Side-chain substitutions in a minibinder against a Pontibacter SpoIIAA-like protein

Target, a SpoIIAA-like sequence from Pontibacter: MVLHDNIIRLDYNPATDILETSMPDVTHFMLPEVKVCLDVIVTNIRNYDIKKLLLDASNSVIEMEEDDEAYKAIAMKFGMDLMGTRLKRIARVESTNARREAKSAEVRQQANLPMEFRNFSSRDEAMSWLLEMQVA

Starting binder, 63 residues: KTYKELKKLSKEEKIERIKKLKKKELKKIEANRDKFKSDEDYLKRMEQADDFYDQVIEYYEKN

Co-folded model of the target and the binder:
Amino acid sequence: MVLHDNIIRLDYNPATDILETSMPDVTHFMLPEVKVCLDVIVTNIRNYDIKKLLLDASNSVIEMEEDDEAYKAIAMKFGMDLMGTRLKRIARVESTNARREAKSAEVRQQANLPMEFRNFSSRDEAMSWLLEMQVA
Amino acid sequence: KTYKELKKLSKEEKIERIKKLKKKELKKIEANRDKFKSDEDYLKRMEQADDFYDQVIEYYEKN
């Protein structure tokens, strides 16, 4: 079920309780737009009581060094908002770009999310890990 | 437009840009109407897109 497909793609499967979404491409969007994208993800996780999130960051680009602290604040708020949900697992599909992955790791270290979080090199591996968890 | 160019826009120009993106997405959803399982799914998709851009416009109007 495709919920949104322009700035951010949301695809929810109620049979598996997995929300599949792509990280916003901040190169072409302003930070308020990124914030609304992340808020939409949280809203759908709450409304559908979603337990599993697949974040496809394979095409993610982070190039806004001047606004790095503002972006980190938005990402930290997203993590805090997720703590107010019943989300159990986050599987992130990483890009092949080492520079992007190094920046992502820095942000993730600061966020220190409490739910089970894993990076994967492929969507199939990420999906397999999420499917291991039985939906109650 | 690049991120640096977008930052230079006035509040009103930022809102106008978002209104154009909204119009473009709604047209794209409408063009793909036959790919939805039902009219309900189509209308839900239109509503979700509409709400998304309205939230962004509201942010710019308040800030």

The site centres on a target helix bearing Pro32, Glu33, Lys35, Val36, Cys37 and Val40. Beside it lie the loop from Thr27 to Met30 and the target's N-terminal strand, which leads into Asn6 and Ile7. The binder's first two helices meet the Met30 loop, with the second also reaching Glu33, while its third spans the target's helix and strand. All structures and outcomes here are computed, and none has been tested by experiment.

1. Once A49S is introduced, the design is predicted to bind about as tightly as the start, which is retained. In helix 3, Ala49 grazes target His4, whereas serine grazes Asn6. Neither small side chain engages the target closely.

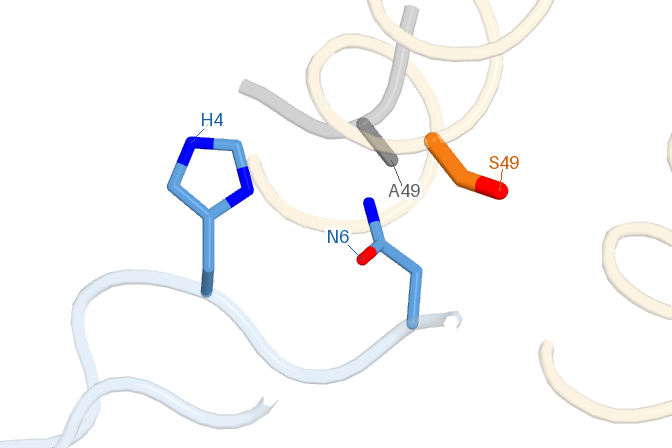
A49S beside target His4 and Asn6, with the old side chain gray, the new one orange and target residues blue. Each close-up shows one of several predicted models, with close polar atoms joined by dashes; the description keeps to bonds found in a majority of the models.

2. For predicted binding, R17Y is severely detrimental. Arg17, in helix 2, forms a salt bridge with target Glu33 and a hydrogen bond to the backbone of His28. The variant cannot be placed reliably on the target, plausibly because a neutral ring cannot replace that charge pair.

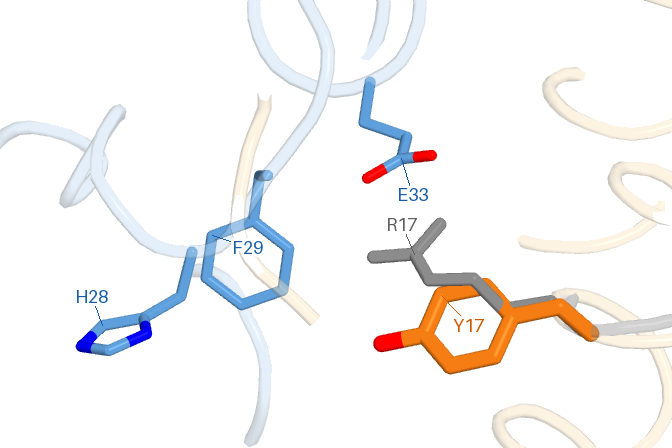
R17Y laid onto the earlier pose, with target His28, Phe29 and Glu33.

3. With K44R and V56L in place, predicted binding is stronger, and both helix 3 substitutions are carried forward. Leu56 keeps valine's contact with target Val36 and extends to Glu33, while neither residue at binder position 44 holds a steady contact. Binder Lys1 and Leu6 also gain contacts with target His28. The trial does not separate the two substitutions' contributions.

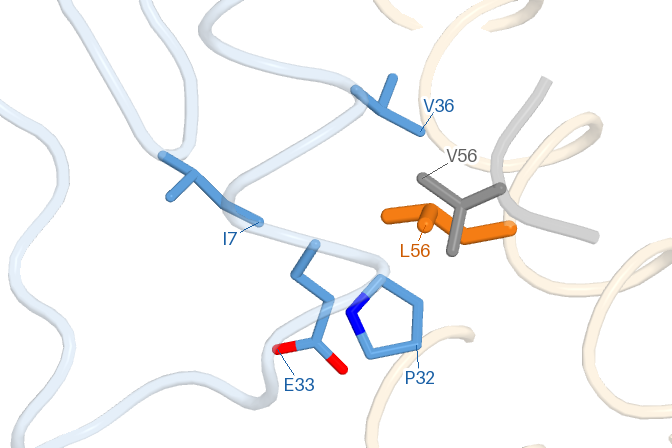
V56L with target Ile7, Pro32, Glu33 and Val36.

4. Should the binder carry Y59E, its affinity is expected to rise, making this the best design so far. Tyr59, in helix 3, rests against target Pro32. Glutamate keeps that contact, adds Lys35 and Val36, and forms a salt bridge with Lys35, a likely source of the gain. Binder Leu56 and Tyr60 also pack more extensively, although the recent His28 contacts disappear.

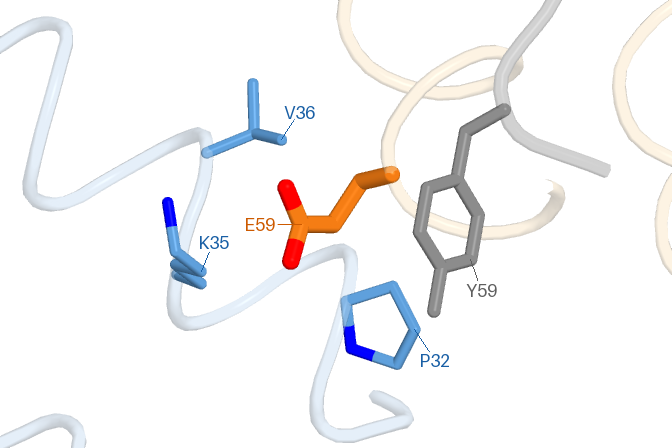
Y59E with target Pro32, Lys35 and Val36.

5. Once K7Y is introduced, modelled binding is essentially unchanged, so lysine stays. In helix 1, Lys7 only brushes target Met30 in this model. The tyrosine ring settles against that methionine, but the added packing brings no evident advantage.

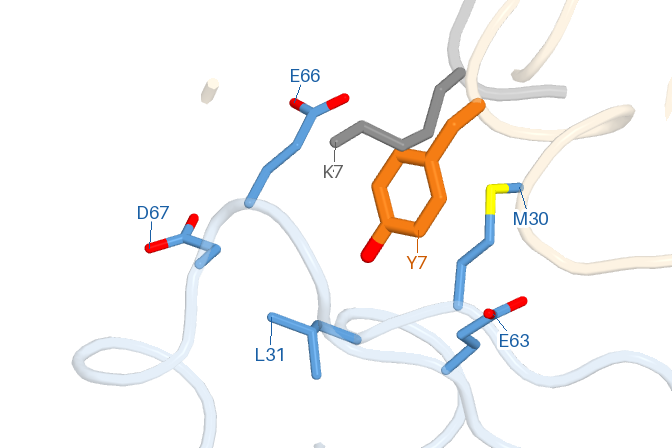
K7Y with target Met30, Leu31, Glu63, Glu66 and Asp67.

6. For predicted binding, T2S is neutral, and it is not kept. Thr2, in the binder's N-terminal loop, has no stable partner, and serine merely skims target Thr27. The lost methyl group appears to matter little.

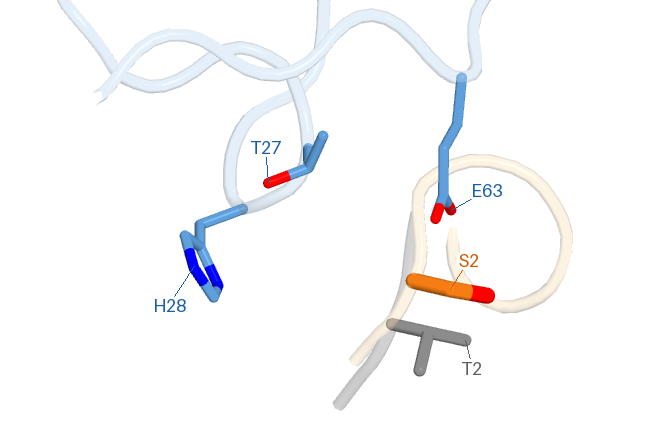
T2S with target Thr27, His28 and Glu63.

7. With R45H in place, computed binding is weaker than for the best design so far. From helix 3, Arg45 hydrogen-bonds to target Asn6 and the backbone of Asp5. Histidine, probably too short to make these bonds, only grazes Val2. New packing between binder Tyr53 and target Ile7 does not compensate.

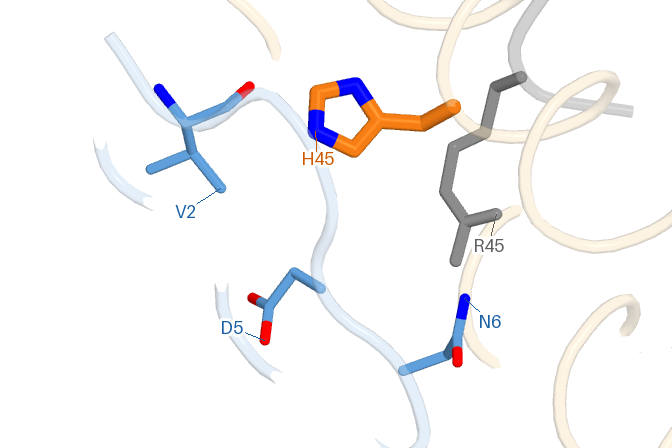
R45H with target Val2, Asp5 and Asn6.

8. Should the binder carry R45T, its predicted affinity falls sharply. Threonine loses both of arginine's hydrogen bonds and finds no lasting contact, and binder Gln48 loses its bond to the backbone of target Leu3. Both replacements suggest that this part of the site needs arginine's reach and hydrogen-bond donors.

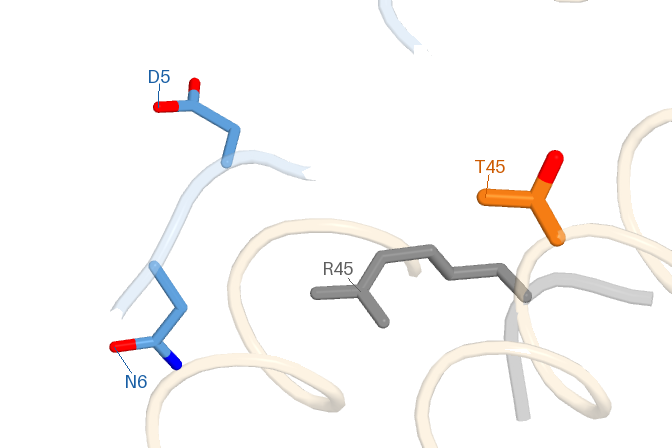
R45T with target Asp5 and Asn6.

9. Once R17M and L56K are introduced, the design is predicted to bind far more weakly, with no dependable bound arrangement. Methionine removes the charge that pairs with target Glu33, while lysine puts a charge where leucine lies against Pro32, Glu33 and Val36. Either substitution, or both, could be responsible.

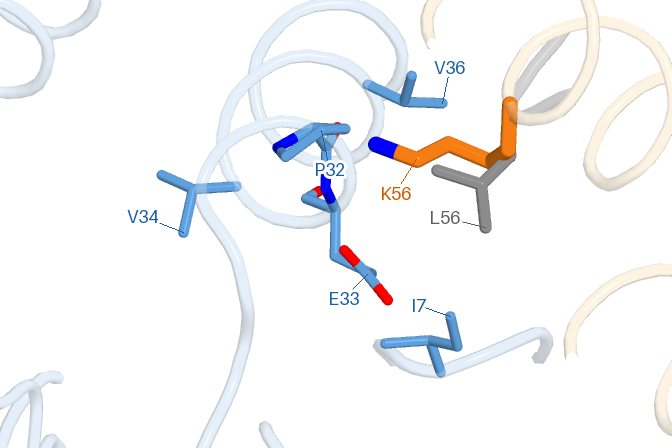
L56K laid onto the earlier pose, with target Ile7, Pro32, Glu33, Val34 and Val36.

10. For modelled binding, R17K is strongly detrimental. Lysine preserves the positive charge yet loses the salt bridge to target Glu33 and makes no other steady contact. Binder Tyr60 also leaves target Met30. Charge alone thus seems insufficient without arginine's length and broad guanidinium group.

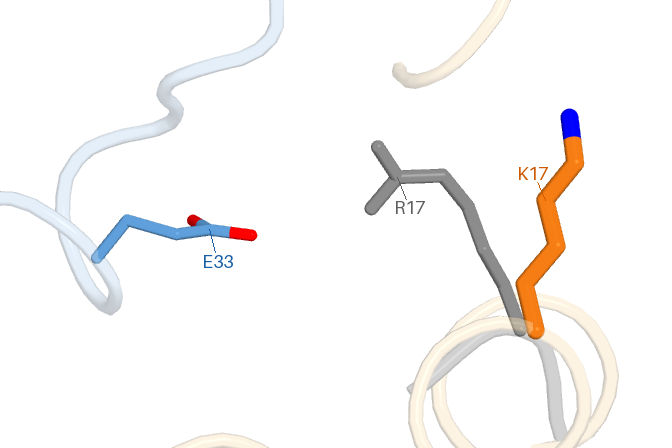
R17K with target Glu33.

11. With Q48N in place, predicted binding is stronger, and the substitution is carried forward. The shorter amide in helix 3 retains the hydrogen bond to the backbone of target Leu3 and adds packing against His4. Binder Glu25, Arg44 and Arg45 gain contacts with target Asn6, Met1 and Val2, respectively, suggesting a closer fit along the strand.

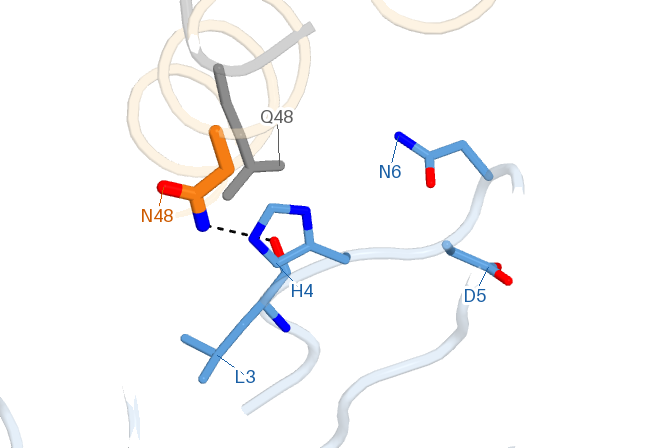
Q48N with target Leu3, His4, Asp5 and Asn6.

12. Should the binder carry Y3R and Q55G, its affinity is expected to fall steeply. In helix 1, Arg3 exchanges tyrosine's contact with target Met30 for packing against Thr27, Phe29 and Leu31, a main-chain hydrogen bond with Thr27 and a salt bridge with Asp67. In helix 3, Gly55 gives up most of glutamine's contact with target Val36, and neighbouring Leu56 parts from target Pro32. Glycine may also destabilize the helix, but neither substitution is tested alone.

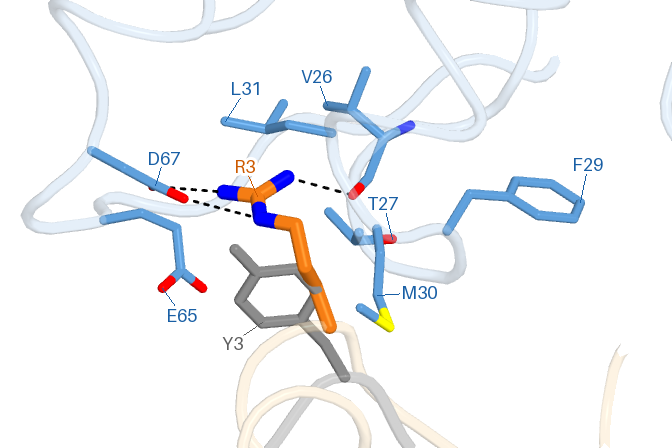
Y3R with target residues including Thr27, Phe29, Met30, Leu31 and Asp67.

13. Once K14M is introduced, the design becomes a much weaker predicted binder, and its placement is uncertain. Lys14, in helix 2, lies against target Met30. Methionine could in principle offer similar packing, so this contact does not explain the loss.

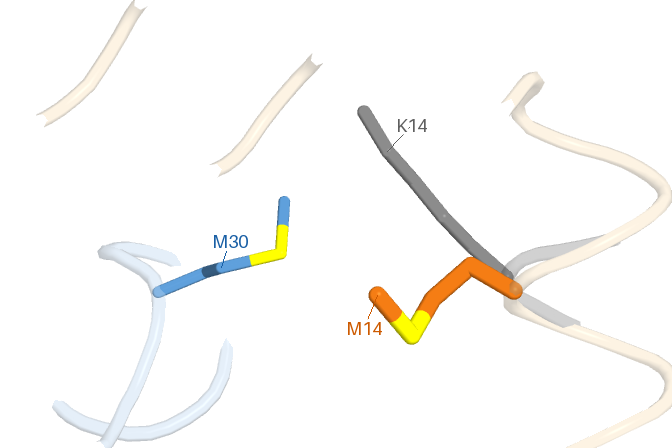
K14M laid onto the earlier pose, with target Met30.

14. For computed binding, R44Y is detrimental. Arg44 leans on target Met1, whereas tyrosine hydrogen-bonds to target Tyr48, and binder Tyr3 gains a main-chain bond with target Thr27. These bonds apparently do not repay the loss of arginine's packing or charge.

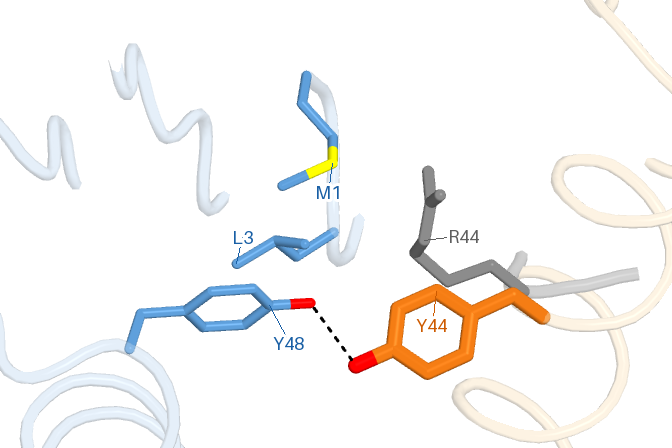
R44Y with target Met1, Leu3 and Tyr48.

15. With Y3W and E25Q in place, predicted binding is far weaker than for the best design so far. Trp3 loses tyrosine's hold on target Met30 without finding a stable alternative. In helix 2, Gln25 leaves target Asn6 and just brushes Met30. The whole binder shifts, separating its Leu6, Lys7 and Arg44 from target Met30, Glu66 and Met1. The larger ring, the lost charge or both may cause the move.

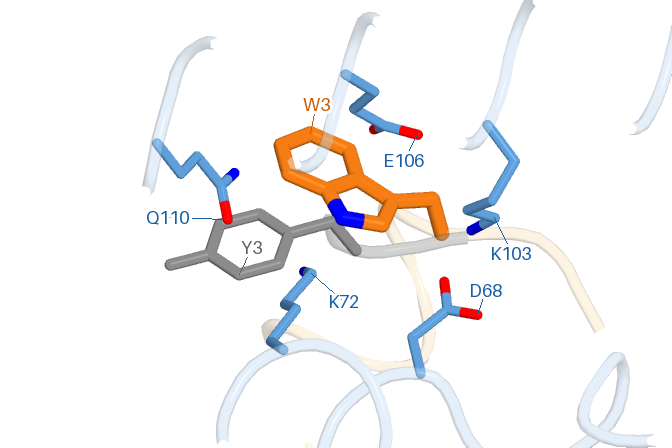
Y3W with the old binder laid onto the new pose, showing target Asp68, Lys72, Lys103, Glu106 and Gln110.

16. Should the binder carry L56V, its predicted affinity holds about steady, and leucine is retained. Valine keeps target Glu33 and Val36 but loses Pro32, while binder Tyr3 and Lys7 gain contacts with target Thr27 and Glu66. Either aliphatic residue serves in this background, which cautions against crediting leucine alone for the gain in trial 3.

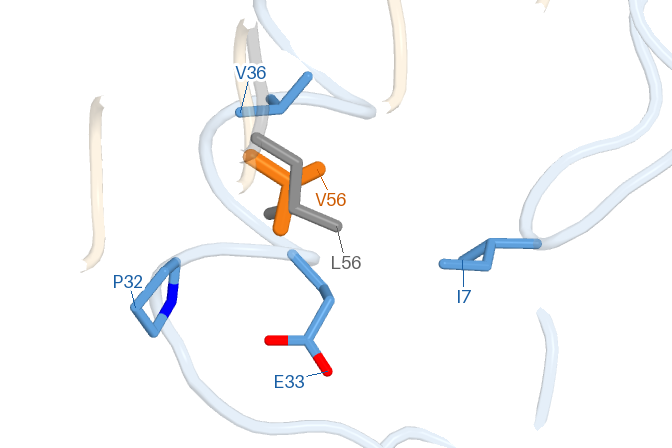
L56V with target Ile7, Pro32, Glu33 and Val36.

The best design overall is that of trial 11, carrying K44R, Q48N, V56L and Y59E. Its interface is modelled with confidence, and it ranks far above the start in predicted binding.

Final binder: KTYKELKKLSKEEKIERIKKLKKKELKKIEANRDKFKSDEDYLRRMENADDFYDQLIEEYEKN

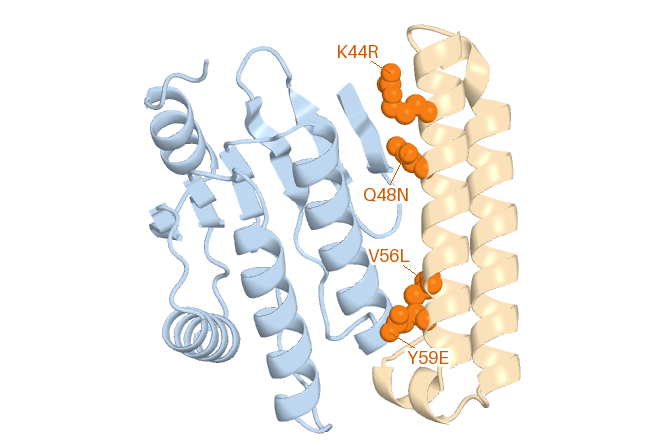
The final complex, with the target pale blue, the binder pale orange and side chains that differ from the start as orange spheres.

Against the target helix, the predictions favor nonpolar packing flanked by complementary charges. Binder Phe52, never varied here, covers target His4, Ile7, Val36, Cys37 and Val40, with leucine or valine nearby at position 56. Arginine at 17 pairs with target Glu33, which also accepts a hydrogen bond from binder Tyr60, and glutamate at 59 pairs with target Lys35. Along the target strand, the models prefer arginine at binder positions 44 and 45 and asparagine at 48. Around target Met30, they favor keeping binder Lys14, accompanied by Tyr3 and Leu6.

The predictions disfavor replacing Arg17, even with lysine, shortening Arg45, or placing methionine at 14 or tyrosine at 44. The substitutions tried at 3, 25 and 55, and lysine at 56, are disfavored in their pairs but remain untested alone. Binder positions 2, 7 and 49 tolerate the substitutions tried, with no predicted gain.